# Fitting a nanobody to a YcfA family protein

The target is a bacterial protein of the YcfA family, or possibly one domain of it. The site of interest takes in one side of a helix, the neighbouring strands and nearby loops.

Target sequence: MLLSCLFRKNSFKGINIWETLQNLSIDPMKVKEIISIIEDDGWYLVRIRGSHRQYKHLTKVGLVTIPGKLSDDLAPGTLNNILKQSGLK

The binder is a nanobody of 118 residues, whose framework carries the loops CDR1, CDR2 and CDR3.

Starting sequence: QVQLVESGGGLVQPGGSLRLSCVASGFTSSDYVYNWFRQAPGKEREFVAGVSEITGRTYYADSVKGRFTVSRDDAKNTVYLQMNSLKPEDTGVYYCKRLEEESEYELWGQGTQVTVSS

Structure prediction before any mutation:
Amino acid sequence: MLLSCLFRKNSFKGINIWETLQNLSIDPMKVKEIISIIEDDGWYLVRIRGSHRQYKHLTKVGLVTIPGKLSDDLAPGTLNNILKQSGLK
Amino acid sequence: QVQLVESGGGLVQPGGSLRLSCVASGFTSSDYVYNWFRQAPGKEREFVAGVSEITGRTYYADSVKGRFTVSRDDAKNTVYLQMNSLKPEDTGVYYCKRLEEESEYELWGQGTQVTVSS
């Protein structure tokens, strides 16, 4: 998976991934794809309220909230907020 | 009507094993998640283990890693928690929690008691 490879290559740095994802606007990121990314970082689902999934991390503080159904496209601003909440920015 | 029924709890000696089951009925979607929580007397419920709906990835609290295994059998609408090398600190009521879209409340089972005592 191209995004997985890019994320993997830069995951220790982390800082360039959202710029790369935004450059892929022709093929926008799905909700399920960002979920897979944060789960690889150790976030687990603790609550669903409406169409919002809330994640916790065993060692990181705070919550990550991911809106939308699994097949929905994420807006770039929403993706950026999720990356900031999860500390992958 | 969605129901969650936990079973498999009991009294065991330290070092023993138990397998908990959580059977769900009334659901029709694979967009749900099952997590296991436990509550010791006088303490808050704590996360124990879970399975991702997206990746199938399993997650464990540090206190149970290497000893507990969670799994799903979607054909049986059942989530399992295999607990090995049990310790007295594992004592508590174990709850299965199902996370559904657009729920205004969390769906919990009634719990199953696990007691680890010599």
């Amino acid at each position: 998976m191209l995004l997985s490879c890019l994320f993997r290559k830069n995951s220790f740095k982390g800082i360039n991934i959202w710029e790369t994802l935004q450059n892929l606007s022709i093929d926008p990121m799905k909700v399920k794809e960002i979920i897979s990314i944060i789960e690889d970082d150790g976030w687990y689902l603790v609550r669903i309220r409406g169409s919002h999934r809330q994640y916790k991390h065993l060692t990181k503080v705070g919550l990550v909230t991911i809106p939308g159904k699994l097949s929905d496209d994420l807006a770039p601003g929403t993706l950026n907020n999720i990356l900031k909440q999860s500390g992958l920015k | 009507q969605v129901q969650l029924v936990e079973s498999g709890g009991g009294l065991v000696q330290p070092g023993g094993s138990l397998r908990l089951s959580c059977v769900a009925s009334g659901f029709t979607s694979s967009d749900y998640v099952y997590n296991w929580f436990r509550q010791a007397p006088g303490k808050e419920r704590e996360f124990v283990a879970g399975v991702s709906e997206i990746t199938g990835r399993t997650y464990y609290a540090d206190s149970v890693k290497g000893r507990f295994t969670v799994s799903r059998d979607d054909a049986k609408n059942t989530v399992y928690l295999q607990m090995n090398s049990l310790k007295p600190e594992d004592t508590g009521v174990y709850y299965c929690k199902r996370l559904e879209e657009e729920s205004e409340y969390e769906l919990w089972g009634q719990g199953t008691q696990v007691t680890v005592s010599s």

All structures and binding outcomes here are computed, and none should be taken as a laboratory measurement. Numbering is sequential along each chain, with no antibody scheme. Target residues are marked as such, and all others belong to the binder. Each step mutates the baseline, meaning the best design so far. The first baseline is the starting design, which cannot be placed on the target with confidence.

## The binder's three loops

Q: Step 1 makes Asn35Gly in CDR1 and Glu106Tyr in CDR3. What comes of removing one side chain and making another aromatic?

A: Predicted binding is reduced. Neither this variant nor the starting design has a reliable position on the target, so contacts cannot explain the drop.

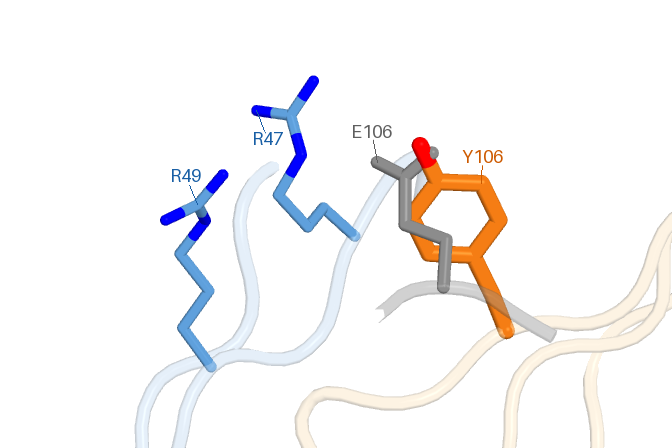
Glu106Tyr, with the old side chain in gray, the new one in orange, and target Arg47 and Arg49 in blue. Throughout, dashed lines are the polar contacts of just the one model drawn; a bond that most other predictions lack is treated as absent in the text.

Q: What does Asn35Met do on its own in step 2?

A: It scores below the baseline. A short polar amide gives way to a longer, nonpolar chain, but the placement stays too uncertain to say what either touches.

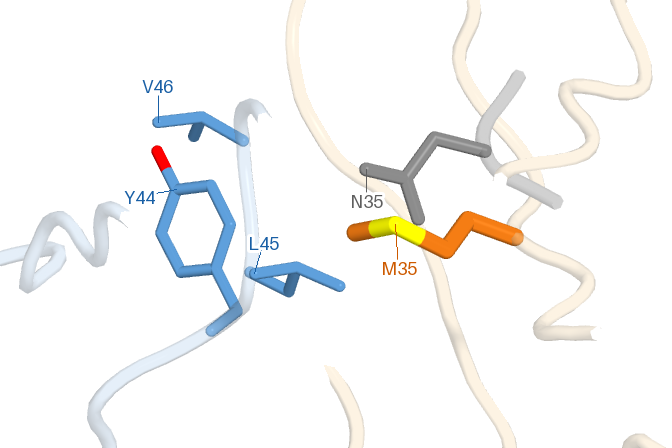
Asn35Met beside target Tyr44, Leu45 and Val46.

Q: Step 3 takes a positive charge out of CDR2 with Arg57Tyr and puts one into CDR3 with Leu99Lys. How does the exchange fare?

A: Predicted affinity falls. With no dependable complex to inspect, the cause remains open.

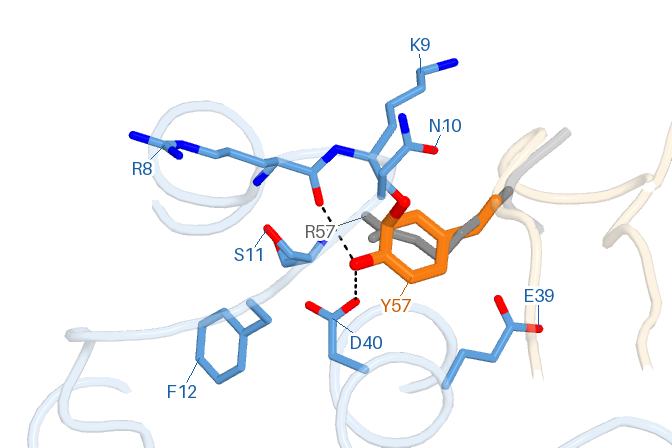
Arg57Tyr, with the old binder laid onto the new pose, showing target Arg8 to Phe12, Glu39 and Asp40.

Q: How do Arg57His and Glu100Tyr perform in step 4?

A: Predicted binding is essentially unchanged, and the starting design remains the baseline. This variant does have a readable interface: His57 lies against target Asp40 and hydrogen-bonds to it, while Tyr100 in CDR3 grazes target Ile48. Plausible contacts alone need not mean a better prediction.

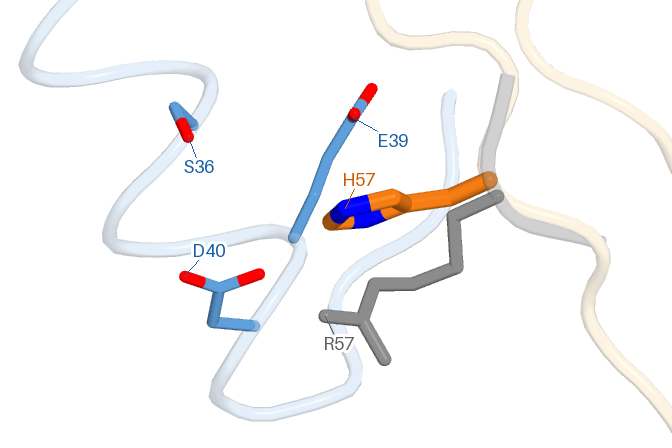
Arg57His near target Ser36, Glu39 and Asp40.

Q: Step 5 adds hydrocarbon to CDR1 and CDR3 through Val33Ile and Glu106Val. Does that help or hurt?

A: It is expected to hurt. Isoleucine is a little larger than valine, and the second mutation removes a charge, but the uncertain placement gives no grounds to blame either one.

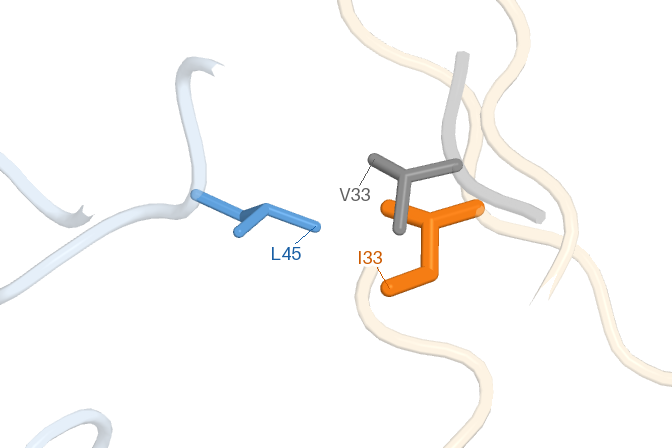
Val33Ile next to target Leu45.

Q: What happens in step 6, when Asn35Met comes with Glu102Gln in CDR3?

A: The pair is predicted to be damaging. Turning an acid into a neutral amide does not rescue the methionine variant, and again there are no trustworthy contacts to interpret.

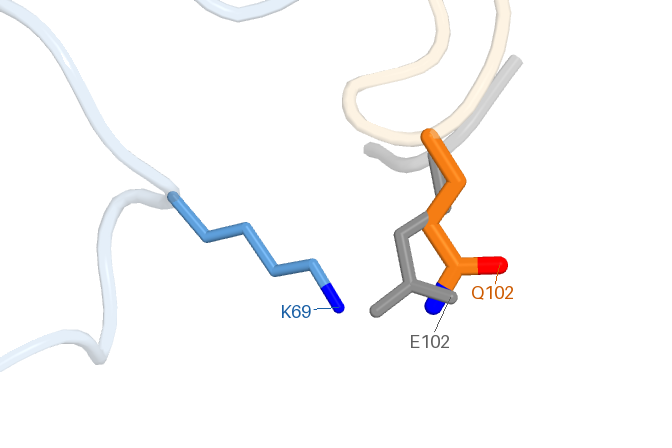
Glu102Gln and target Lys69, with the old binder laid onto the new pose.

## Around the target helix and target Ile48

Q: Step 7 combines Tyr59Met in CDR2 with Ser103Asp in CDR3. Which way does the prediction move?

A: Predicted binding is improved, and both mutations enter the baseline. The binder now has a defined position, with Met59 nestled against target Glu39, Gly42, Trp43 and Tyr44, where the helix turns into a strand. Asp103 only brushes target Ile48. A flexible methionine may fit this corner better than a rigid ring, although this step cannot separate the two mutations.

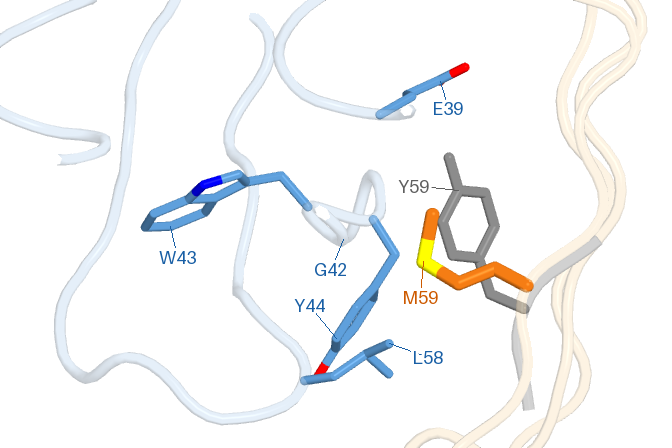
Tyr59Met among target Glu39, Gly42, Trp43, Tyr44 and Leu58.

Q: What do Arg57Gly and Met59Phe, both in CDR2, do in step 8?

A: Predicted affinity falls. Arg57 hydrogen-bonds to target Ser36 and forms a salt bridge, a pairing of opposite charges, with target Asp40, whereas glycine makes no lasting contact. Of methionine's partners, Phe59 keeps only target Glu39. Either loss could account for the result.

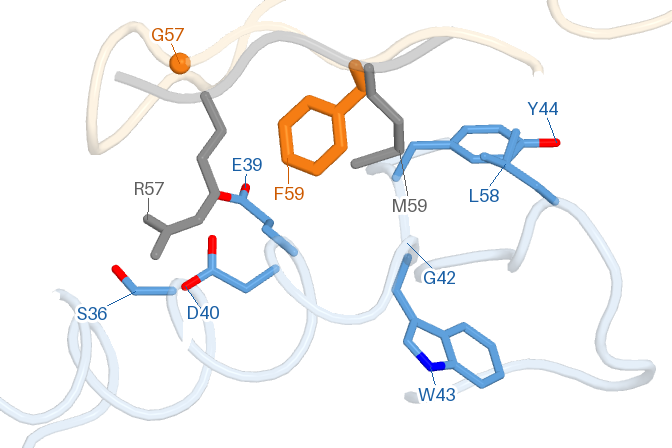
Met59Phe and Arg57Gly with target Ser36, Glu39, Asp40, Trp43 and Tyr44.

Q: Step 9 lengthens a CDR2 side chain with Ser52Arg. What is the effect?

A: Predicted affinity rises, and Arg52 is carried forward. Serine's hydrogen bond to target Glu39 becomes a salt bridge, and Arg57 now pairs with that acid too. Positive charge appears to suit this acidic end of the helix.

Contacts also shift elsewhere. Leu99 gains target Arg47 and Glu101 gains target Leu45, while Asp31, Ile54 and Thr55 come away from target Leu70, Lys32 and Ser36, respectively. Some of the benefit may come from this reseating.

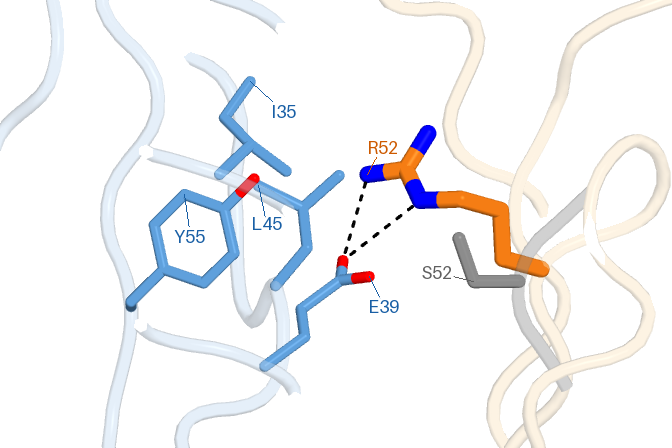
Ser52Arg near target Ile35, Glu39, Leu45 and Tyr55.

Q: In step 10, Glu100Val and Glu104Leu replace two CDR3 acids with nonpolar residues. How does the design compare?

A: It scores below the baseline. Position 100 just skims target Ile48 with either side chain. Glu104 rests on target Gly50 and Ser51, while Leu104 reaches target Ile48, Ser51 and Arg53. Meanwhile Arg57 loses its hydrogen bond to target Ser36, and Met59 leaves target Glu39 and Trp43. This mixture of gains and losses offers no clear explanation.

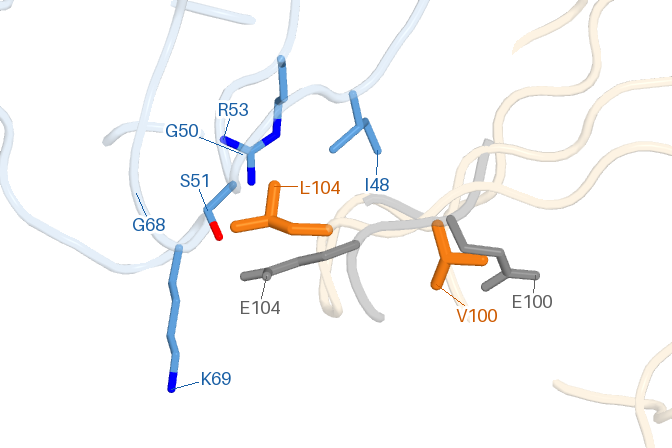
Glu104Leu and Glu100Val with target Ile48, Gly50, Ser51 and Arg53.

Q: Step 11 makes Arg52Ser and Arg57Gln. What happens when neutral polar groups face the helix?

A: Predicted binding is reduced. Ser52 still hydrogen-bonds to target Glu39, but Gln57 finds no consistent partner, and the salt bridges to target Glu39 and Asp40 disappear. Other contacts come and go: Glu106 pairs with target Arg47, for instance, while Leu99 leaves target Ile48. The gains apparently cannot make up for the lost charge pairing at the helix.

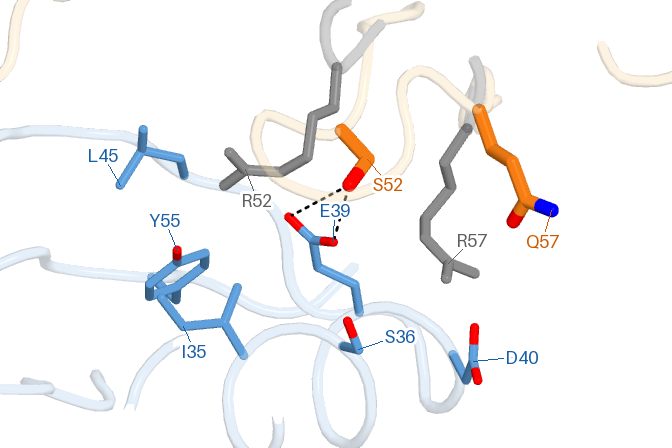
Arg57Gln and Arg52Ser with target Ile35, Ser36, Glu39 and Asp40.

## The target strands and the helix beside them

Q: How does the baseline respond to the larger side chains of Asn35Met and Arg52Trp in step 12?

A: Predicted affinity falls sharply, and the binder can no longer be placed reliably. In the baseline, Asn35 hydrogen-bonds to the backbone of target Leu45, and Arg52 pairs with target Glu39. Methionine lacks the amide and tryptophan lacks the charge, so both anchors are probably lost. Added bulk may also contribute.

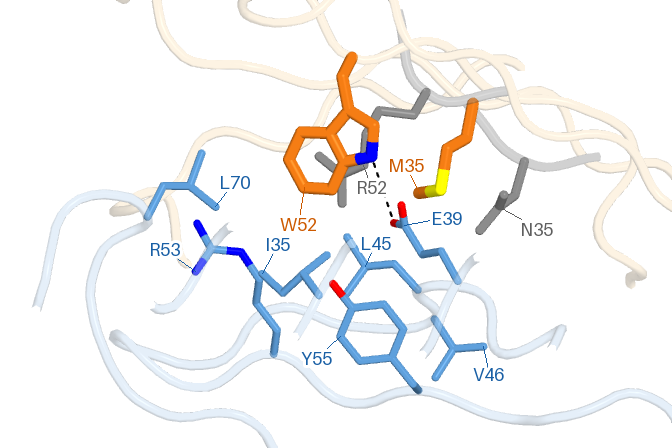
Arg52Trp and Asn35Met with target Glu39, Leu45, Val46 and Tyr55.

Q: And what if Asn35Met comes with Leu99Phe, as in step 13?

A: The variant scores far below the baseline, with no dependable pose. Leu99 ordinarily lies along target Leu45, Arg47 and Ile48, where a broad ring may fit poorly. However, Asn35Met alone is already predicted to be damaging in step 2, so phenylalanine's share is unknown.

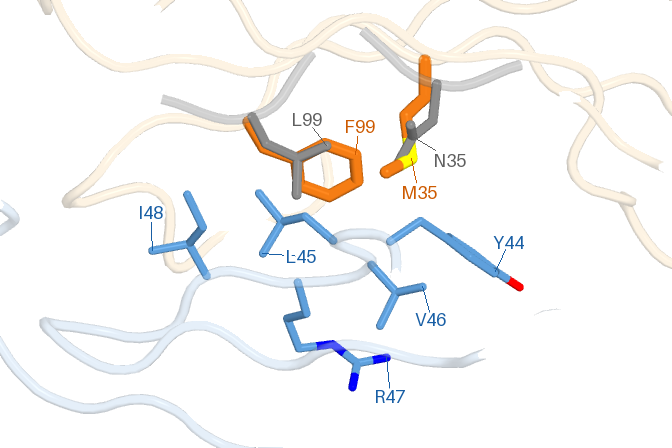
Leu99Phe and Asn35Met along target Tyr44 to Ile48.

Q: Step 14 makes Arg57Tyr by itself. Can a ring with a hydroxyl stand in for arginine?

A: The swap is expected to hurt. Tyr57 still leans on target Glu39 and hydrogen-bonds to its backbone, and Glu101 picks up target Leu70. Gone are position 57's hydrogen bond to target Ser36 and its salt bridges with target Glu39 and Asp40. As a single mutation, this is good evidence that charge matters here beyond simply reaching the helix.

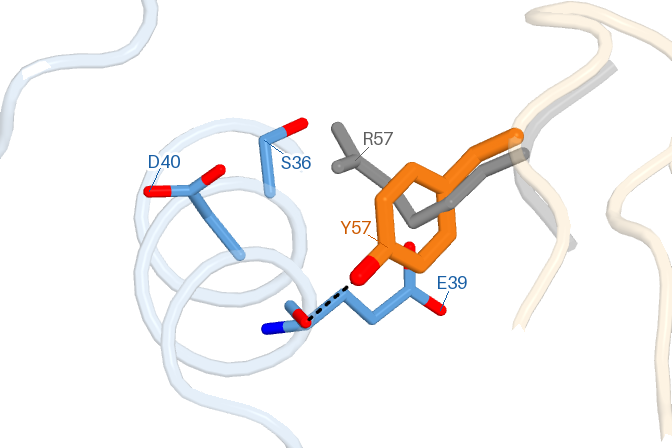
Arg57Tyr beside target Ser36, Glu39 and Asp40.

Q: In step 15, Val33Tyr enlarges a CDR1 residue and Glu101Asp shortens one in CDR3. What follows?

A: Predicted binding is greatly reduced, and the placement becomes uncertain. Val33 and Glu101 both sit against target Leu45 in the baseline, and Glu101 also forms a salt bridge with target Arg53. Tyrosine may crowd this spot, aspartate may fall short of its partners, or both.

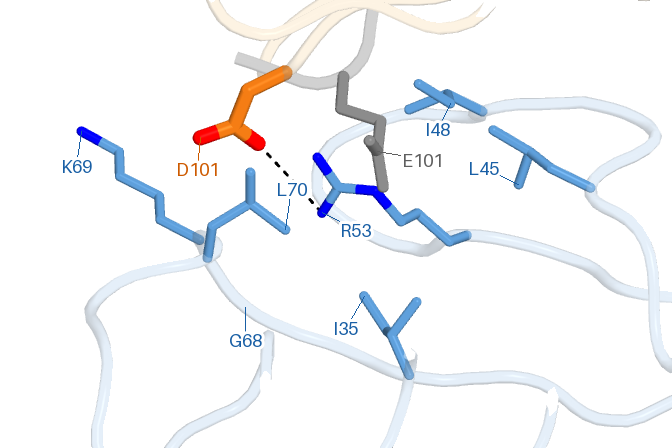
Glu101Asp near target Leu45, Ile48, Arg53 and Leu70.

Q: Step 16 reverses a charge at the base of CDR3 with Lys97Glu. Is that advantageous, tolerated or damaging?

A: It is predicted to be damaging. Lys97 donates a hydrogen bond to the backbone of target Val46, which a charged glutamate side chain cannot do, and Glu97 hardly reaches that residue. This is the likeliest cause, though Arg57 also loses target Ser36, Glu101 trades target Leu45 for target Leu70, and Leu99 gains target Val46.

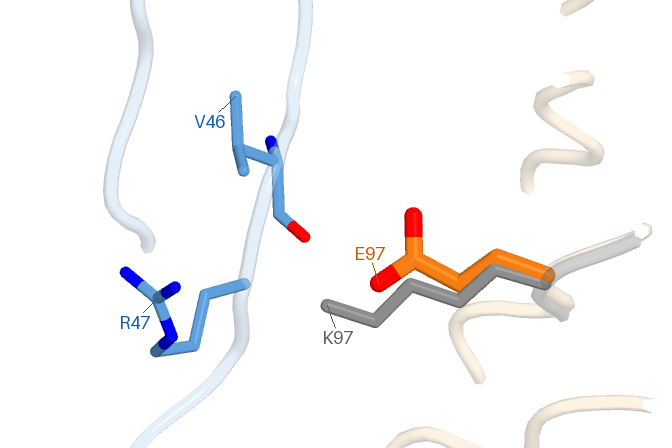
Lys97Glu beside target Val46 and Arg47.

Q: What does Met59Tyr, a return to the starting residue, do in step 17?

A: Predicted affinity falls. Tyr59 still covers target Gly42, Trp43 and Tyr44, and it adds hydrogen bonds to the backbone of target Glu39 and Trp43. It gives up packing against target Glu39, and Arg57 loses its bond to target Ser36. The contacts do not settle the reason, but the comparison isolates a preference for methionine, perhaps because it adapts to the surface more easily.

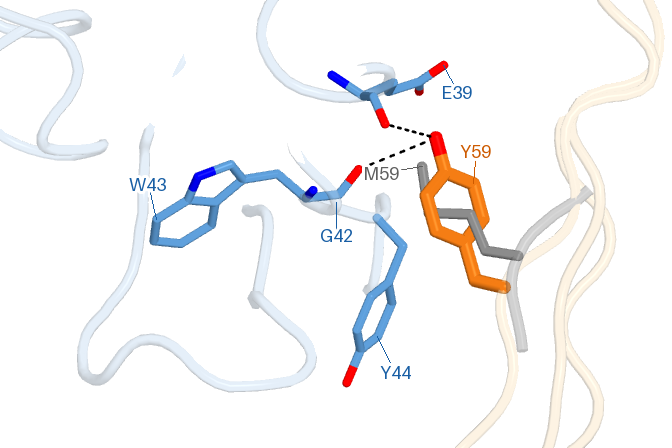
Met59Tyr with target Glu39, Gly42, Trp43 and Tyr44.

Q: Step 18 brings in hydrophobic side chains through Arg52Ile and Leu99Trp. How do they fare?

A: The pair is predicted to be severely damaging, and no convincing complex emerges. Isoleucine cannot form a salt bridge with target Glu39, and tryptophan may be too large for leucine's place along target Leu45, Arg47 and Ile48. Their separate effects are unknown.

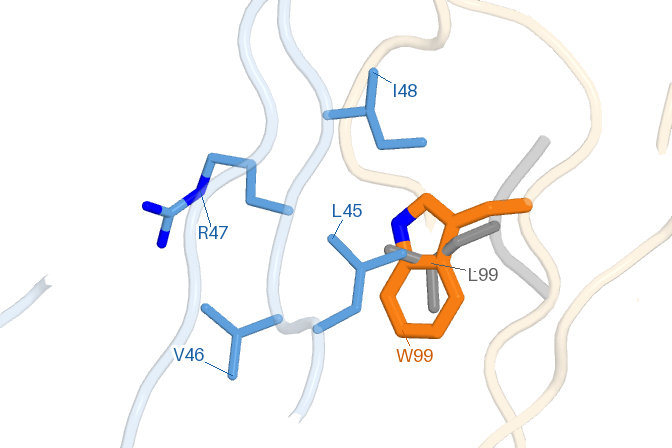
Leu99Trp beside target Leu45, Val46, Arg47 and Ile48.

Q: Step 19 exchanges two CDR3 acids for hydrophobic residues with Glu101Leu and Glu104Phe. What is the result?

A: Predicted binding is greatly improved, and both mutations join the baseline. Leu101 keeps the contact with target Leu45 and gives up the salt bridge to target Arg53, making a backbone hydrogen bond to that residue instead. Where Glu104 meets target Gly50 and Ser51, Phe104 spreads across target Ile48, Ser51, His52 and Arg53. A flat ring plausibly suits both the isoleucine's hydrocarbon and the arginine's broad side chain.

Elsewhere, Glu102 settles against target Lys69 and Arg57 against target Asp40. Arg57 and Met59 lose the same contacts as in step 10, so those contacts appear dispensable. Better packing by CDR3 is a reasonable explanation, but neither mutation can be credited alone.

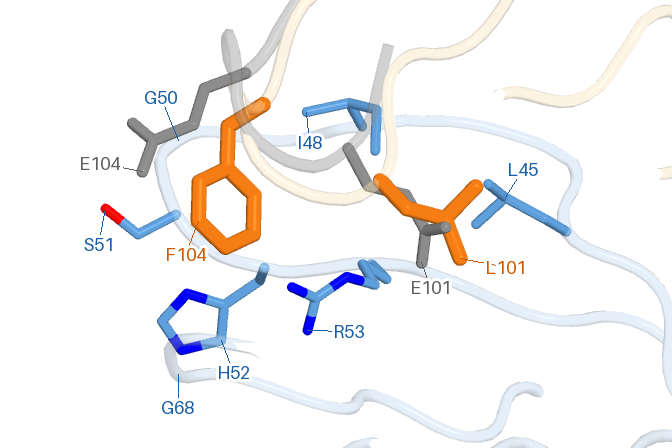
Glu104Phe and Glu101Leu with target Leu45, Ile48, Ser51, His52 and Arg53.

## The whole interface

The best design overall comes from step 19 and carries Ser52Arg, Tyr59Met, Glu101Leu, Ser103Asp and Glu104Phe. It scores far above the starting design, and its interface is predicted with confidence.

Final sequence: QVQLVESGGGLVQPGGSLRLSCVASGFTSSDYVYNWFRQAPGKEREFVAGVREITGRTMYADSVKGRFTVSRDDAKNTVYLQMNSLKPEDTGVYYCKRLELEDFYELWGQGTQVTVSS

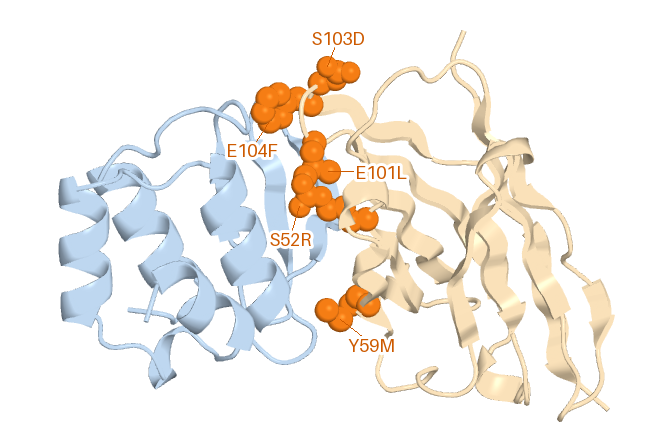
The final complex, with the target in pale blue, the binder in pale orange and the side chains that differ from the start as orange spheres.

At the helix, the predictions favor long, positive side chains: Arg52 for target Glu39 and Arg57 for target Asp40. Next to them, they prefer flexible Met59 to tyrosine against target Gly42, Tyr44 and Leu58. Framework Phe47 shares target Tyr44 and Leu58, and framework Phe37 covers target Val46.

Along the strand, they favor keeping the polar groups of Asn35 and Lys97, which hydrogen-bond to the backbone of target Leu45 and Val46. Around target Leu45, the favored side chains are nonpolar and modest in size: Val33, Leu99 and Leu101. The last of these comes paired with aromatic Phe104, which spans target Ile48 and Ser51 to Arg53. Acids still have a place in the modelled CDR3, with Glu102 against target Lys69 and Leu70, and Glu106 paired with target Arg49.

The predictions argue against removing the positive charges facing the helix, reversing the charge at binder position 97 or putting methionine at binder position 35. Large rings at binder positions 33, 52 and 99 also look risky, although each is seen only alongside another mutation.